The starting design is an antibody Fv, a heavy and a light variable domain, set against a bacterial protein containing a pyridoxamine 5'-phosphate oxidase N-terminal domain. Everything said here about structures and binding comes from computed predictions, with nothing measured.

The target: MSDLKRRIFDVAKELQLINVATITADGKPWVRYVMAKADSDLVFRFCTSLGSRKVDHIKKTPYVHISMGVANFETAKNWLQVQASAEVSMDRKERHSFWFDELKNYFSGPDDPDYCIVIARPSRIEFGTMGSMVPEVWEAGR

The starting design: VH: EVQLVESGGGLVQPKGSLKLSCAASGFIFMFHHMNWVRQAPGKGLEWVARIKNMFDDYVTYYADSVKDRFTISRDDSQSMLYLQMNNLKTEDTAMYYCVRGMSKYWGQGTSVTVSS VL: DIQMTQSPASLSASVGETVTITCRASGNIENNVAWFQQKQGKSPQLLVYNADYLLDGVPSRFSGSGSGTQYSLKINSLQPEDFGSYYCQHPTASSTTFGGGTKLEIK

Numbering runs sequentially along each chain, and binder residues are called heavy or light. Heavy CDR-H1 lies against target N105 and Y106, while heavy D56 and D57 in CDR-H2 form salt bridges with target R53. CDR-H3 meets the target's loop from D112 to D114. Light Y49 and Y53 cover a patch around target M90, and light A93 touches target D56.

## Heavy 31 and light 49

Does changing F to Y at heavy position 31 and Y to N at light position 49 strengthen predicted binding? No, it gets far weaker, and the mutant cannot be reliably placed on the target.

Heavy F31 rests against target Y106, and tyrosine keeps that ring. Light Y49, a framework residue, lies across target M90, R95 and P113 and hydrogen-bonds to R95 and the D111 backbone. Asparagine lacks its reach and flat surface, making this the likelier culprit. The starting design remains the running best.

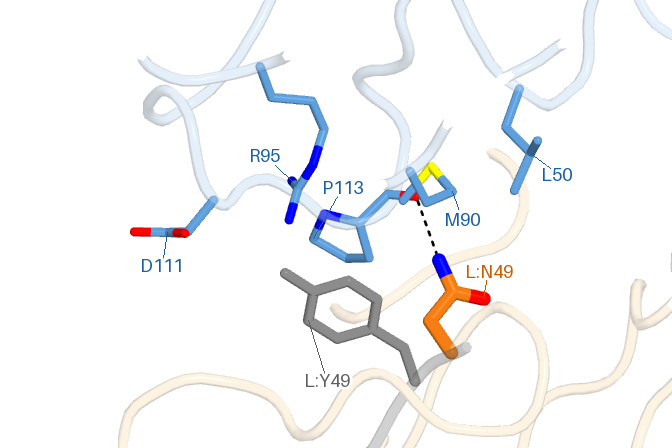
Light Y to N at position 49 near target M90, R95, D111 and P113, with the old side chain gray, the new one orange and target residues blue. Throughout, dashed lines are the polar contacts of just the one model drawn; the discussion ignores those that don't recur across predictions.

## Heavy 31 and 102

Could F to Y at heavy position 31 and M to L at heavy position 102 cost the binder some grip? No, the predicted grip tightens, and both mutations enter the running best.

Heavy Y31 touches target N105 as well as Y106, and heavy F55 also settles against Y106. Heavy M102 leaned on target D114, whereas the branched leucine nestles against target L50 and G51, keeping the backbone hydrogen bond to D114. Snugger packing at either site could explain the gain.

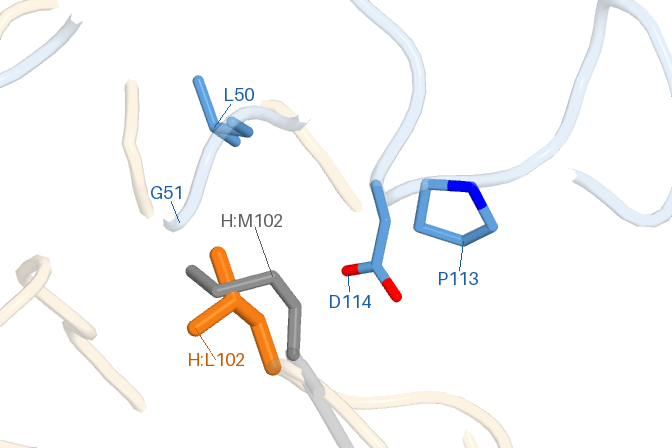
Heavy M to L at position 102, with target L50, G51, P113 and D114.

## Heavy 102 and light 96

Is the mutant with L to R at heavy position 102 and T to V at light position 96 worse than the running best? Yes, it is predicted to bind far worse, with no trustworthy placement.

Light T96 has no lasting target contact. Heavy L102 sits against target L50 and G51, a nonpolar spot that probably suits a long, charged arginine poorly, even with target D114 nearby. Neither mutation is kept.

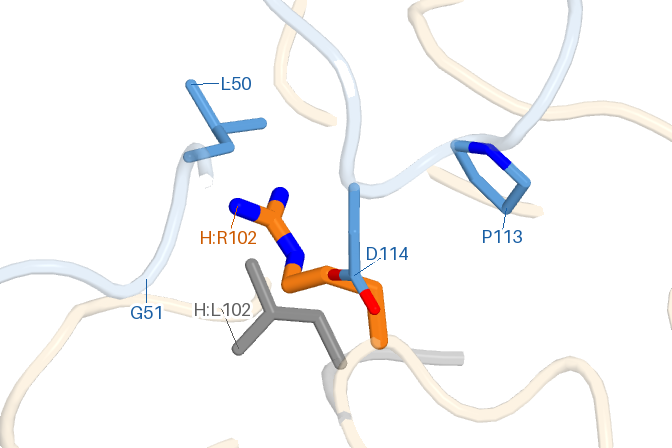
Heavy L to R at position 102, with target L50, G51, P113 and D114.

## Heavy 33 and 104

What is the expected outcome of H to D at heavy position 33 and K to T at heavy position 104? Probably much improved binding, and this mutant becomes the running best.

Heavy H33 pressed against target G51 and heavy K104 against target P113, and their smaller replacements only graze those residues. Light A93 gains contact with target R53, but heavy L102 loses its hydrogen bond to target D114 and light Y49 no longer lies against target R95. These contacts do not explain so large a gain. Less crowding or a more negative binder near target R53 might contribute.

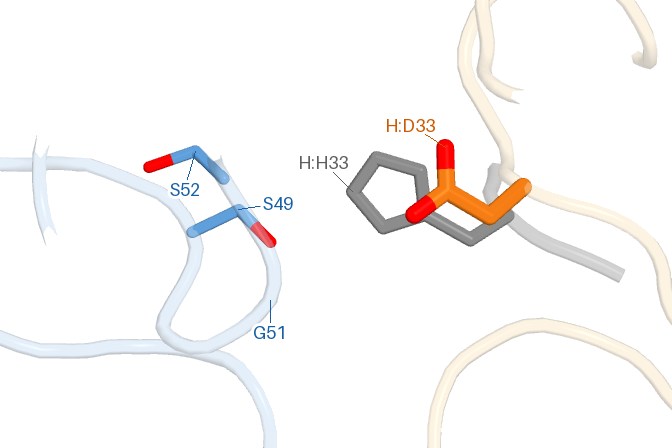
Heavy H to D at position 33, with target S49, G51 and S52.

## Heavy 32 and light 49

Does H to I at heavy position 32, with Y to L at light position 49, strengthen predicted binding? No, it weakens sharply, and no dependable complex emerges.

Heavy H32 only brushes target Y106. Light Y49 covers target M90 and P113 and hydrogen-bonds to R95 and the D111 backbone, which leucine's side chain cannot do. Both asparagine and leucine have now fared badly here, suggesting that ring and hydroxyl matter, though neither was tried alone. The running best stands.

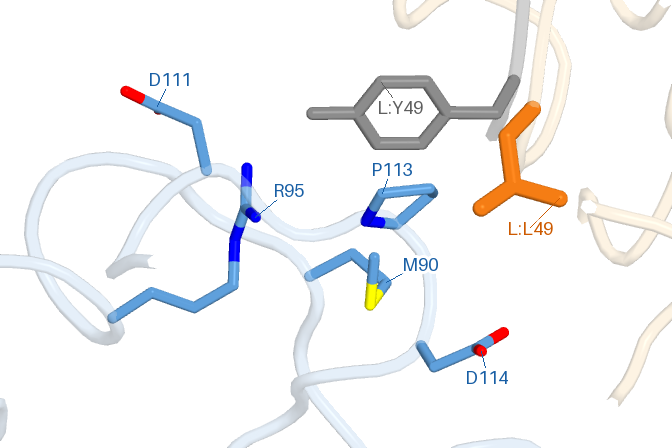
Light Y to L at position 49, with target M90, R95, D111, P113 and D114.

## Heavy 56 and light 32

Could D to S at heavy position 56 and N to G at light position 32 loosen the grip? Yes, the predicted grip is far looser, and the mutant is dropped.

Heavy D56 holds target R53 through packing, a salt bridge and a hydrogen bond to its backbone. Light N32 merely skims target L50 and K59. The mutant docks differently, with neither new residue in steady contact, plausibly because neutral serine gives up the anchor on R53.

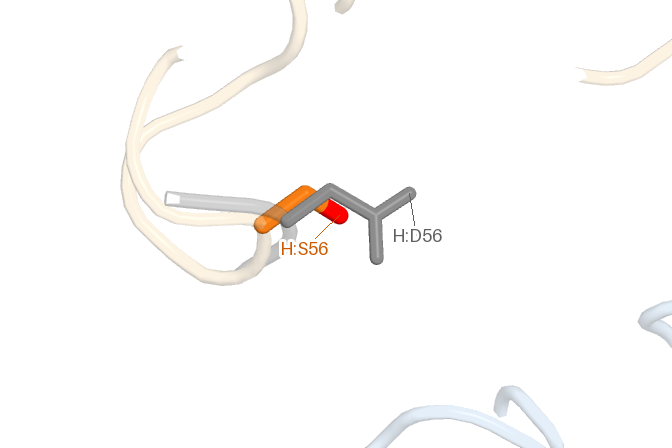
Heavy D to S at position 56, with the old binder laid onto the mutant's pose and no target residue close enough to draw.

## Heavy 31 and light 30

Is the mutant with Y to V at heavy position 31 and E to F at light position 30 a worse binder than the running best? Yes, far worse in the prediction, which finds no convincing way to dock it.

Valine is probably too short to cover target N105 and Y106 as heavy Y31 does. Phenylalanine, meanwhile, puts a greasy ring where light E30 offered a negative charge near target K59. Either could hurt, and both are discarded.

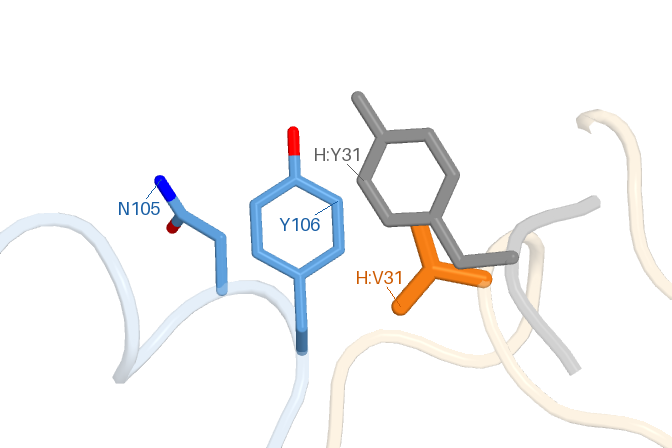
Heavy Y to V at position 31, with target N105 and Y106.

## Heavy 56 and light 50

What should we expect from D to E at heavy position 56 and N to R at light position 50? Probably greatly diminished binding, with the mutant's placement left uncertain.

Glutamate keeps the charge of heavy D56, but its extra carbon may spoil the fit to the backbone of target R53. Light N50 sits against target M90, where arginine adds bulk and positive charge to a patch that includes target R92 and R95. The blame cannot be divided, and the running best is unchanged.

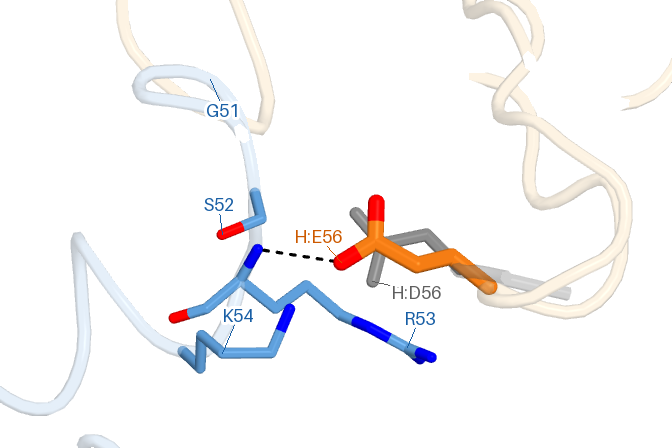
Heavy D to E at position 56, with target G51, S52, R53 and K54.

## Heavy 101

Does G to N at heavy position 101 strengthen binding? No, predicted binding stays about the same, so the glycine remains.

Heavy G101 makes no steady target contact. Asparagine reaches target D114 and hydrogen-bonds to it, but neighbouring heavy L102 loses its own contact with D114. The gain and loss may simply cancel.

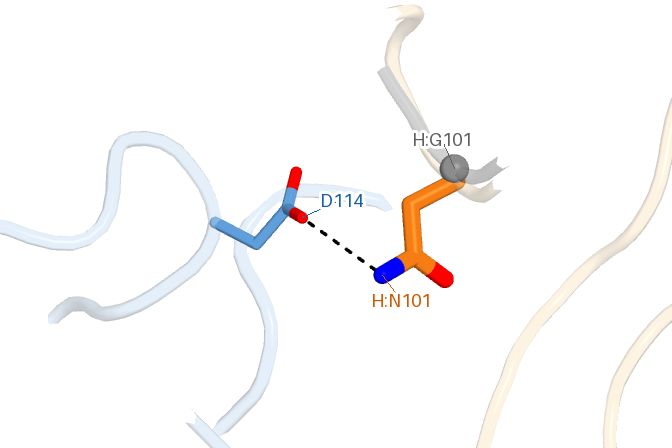
Heavy G to N at position 101, with target D114.

## Light 53 and 94

Could Y to E at light position 53 and S to R at light position 94 cost some grip? Yes, a great deal of the predicted grip goes, and no reliable arrangement is found.

Light Y53 lies along target M90 and R92 and hydrogen-bonds to their backbones. Glutamate might seem a natural partner for R92, but it lacks the ring's broad surface. Light S94 hardly meets target D56, and arginine could crowd that edge. Neither mutation goes forward.

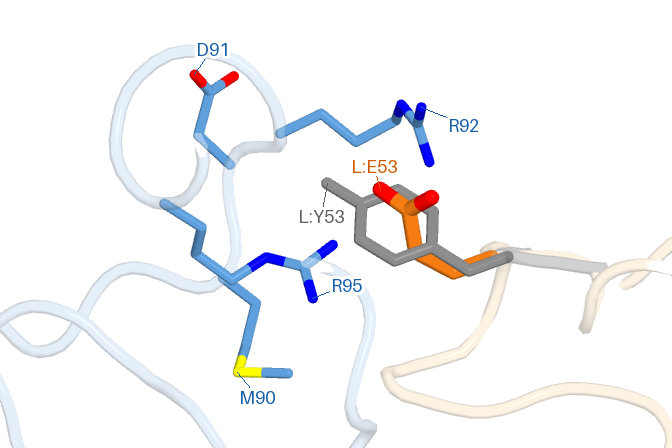
Light Y to E at position 53, with target M90, D91, R92 and R95.

## Heavy 52

Is the mutant with K to H at heavy position 52 worse than the running best? No, it is predicted to bind better, and it takes over.

Heavy K52 hydrogen-bonds to the backbone of target G51, which histidine only grazes. However, heavy D56 now touches target S52 and adds a hydrogen bond from its own backbone to target R53. The compact, mostly neutral ring may let CDR-H2 settle closer to the target.

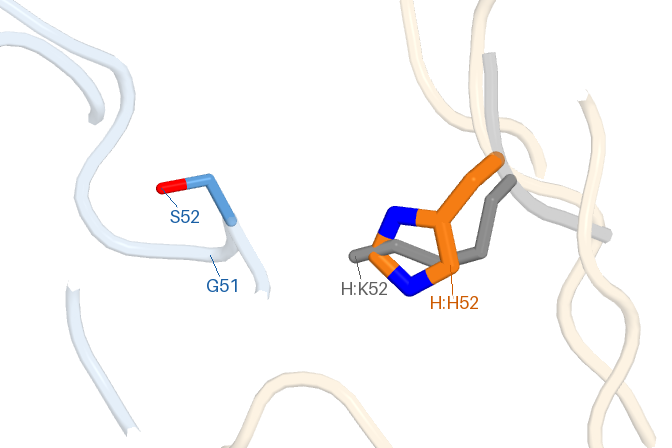
Heavy K to H at position 52, with target G51 and S52.

## Heavy 31 and light 50

What is the likely outcome of Y to M at heavy position 31 and N to D at light position 50? Much weaker predicted binding, so neither is kept.

Heavy M31 still touches target Y106 but not N105. Heavy F55 also loses target Y106, and heavy D56 loses target S52. Light D50 retains contact with target M90. Heavy T104 gains target P113 and light Y49 regains target R95, but light D56 comes close to target D111, a like charge. The binder seems to shift, perhaps for want of a ring at heavy 31, though the added charge could also be responsible.

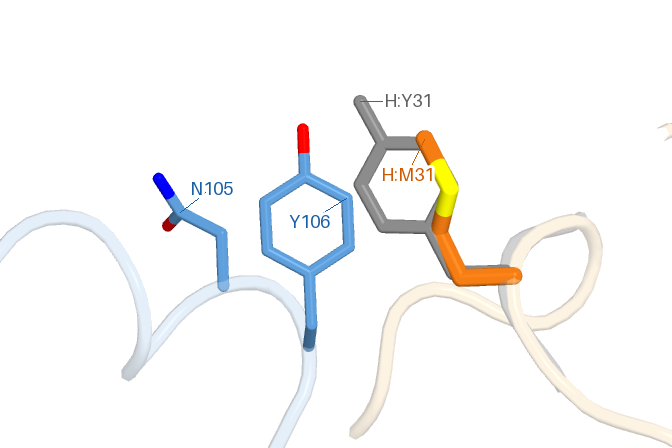
Heavy Y to M at position 31, with target N105 and Y106.

## Light 30

Does E to D at light position 30 strengthen binding? No, the computed binding is essentially unchanged, and the glutamate stays.

Light E30 only just reaches target K59, and the shorter aspartate has no steady contact. That marginal touch apparently contributes little.

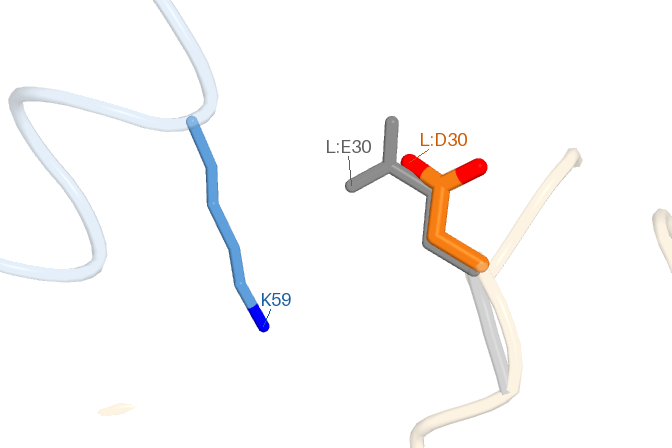
Light E to D at position 30, with target K59.

## Light 32 and 55

Could N to D at light position 32 and L to E at light position 55 weaken the grip? No, the predicted grip stays about as before, as does the running best.

Light D32 turns a glancing contact into a salt bridge with target K59, while light E55 skims target P113 just as leucine did. A salt bridge at the rim may earn little because it competes with water, or the other mutation may offset it.

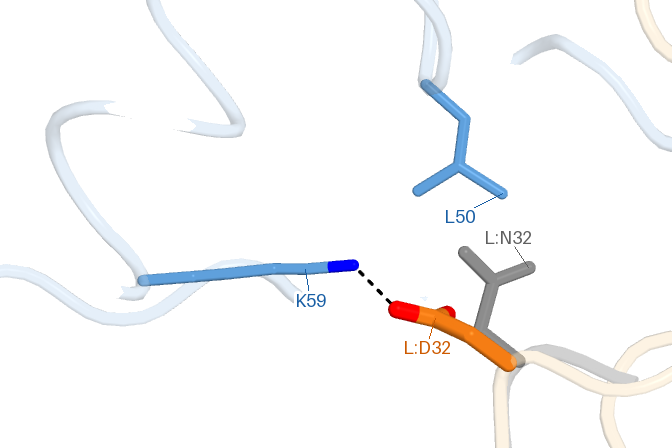
Light N to D at position 32, with target L50 and K59.

## Heavy 52

Is the mutant with H to Q at heavy position 52 worse than the running best? Yes, its predicted binding is worse, and histidine is retained.

Glutamine restores a hydrogen bond to the backbone of target G51, but light A93 loses contact with target R53. Lysine and glutamine both make this bond and both trail histidine, so the fit around R53 seems to matter more.

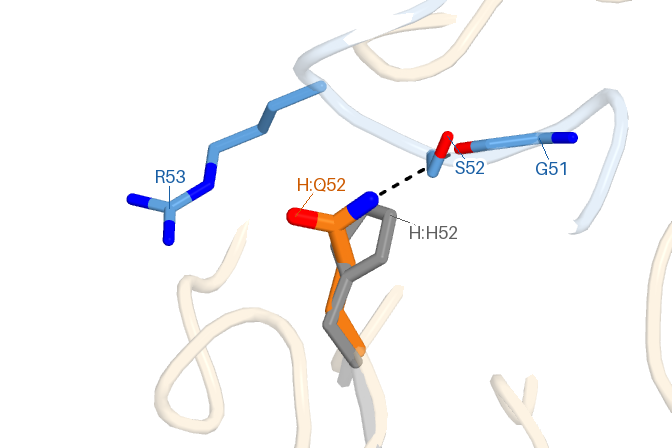
Heavy H to Q at position 52, with target G51, S52 and R53.

## What the target wants

The best design overall carries heavy Y31, D33, H52, L102 and T104, with the light chain unchanged. It is predicted to bind far better than the start, through a confidently modelled interface.

Its sequence: VH: EVQLVESGGGLVQPKGSLKLSCAASGFIFMYHDMNWVRQAPGKGLEWVARIHNMFDDYVTYYADSVKDRFTISRDDSQSMLYLQMNNLKTEDTAMYYCVRGLSTYWGQGTSVTVSS VL: DIQMTQSPASLSASVGETVTITCRASGNIENNVAWFQQKQGKSPQLLVYNADYLLDGVPSRFSGSGSGTQYSLKINSLQPEDFGSYYCQHPTASSTTFGGGTKLEIK

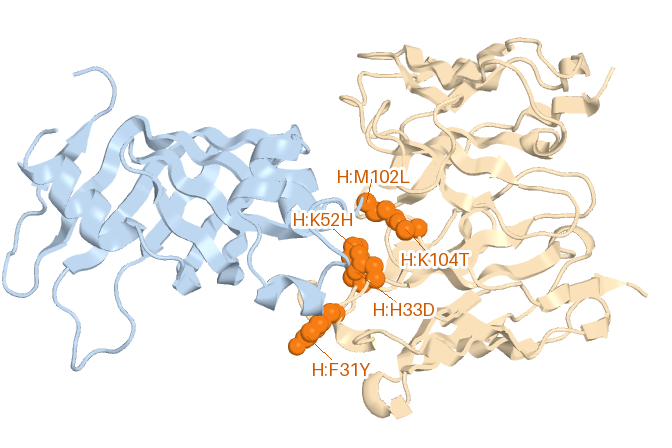
The whole final complex, with the target pale blue, the binder pale orange and side chains that differ from the start as orange spheres.

The predictions favor a short acid at heavy 56, working with heavy D57 to hold target R53 while heavy V59 and light A93 rest against it. They favor aromatic rings at heavy 31 and 55 against target Y106, and leucine at heavy 102 against target L50 and G51. On the light chain, they favor tyrosines at 49 and 53, which cover the patch around target M90 and hydrogen-bond to the target's backbone. Histidine is preferred at heavy 52, and aspartate at heavy 33 together with threonine at heavy 104.

Most mutations came in pairs, so individual credit is tentative. Still, the predictions argue against stripping the rings from heavy 31, light 49 or light 53, altering heavy D56, or placing a charge at heavy 102 or light 50. New polar contacts to target G51, K59 or D114 bring no predicted gain in these mutants, so they are no reason to disturb the fit around target R53.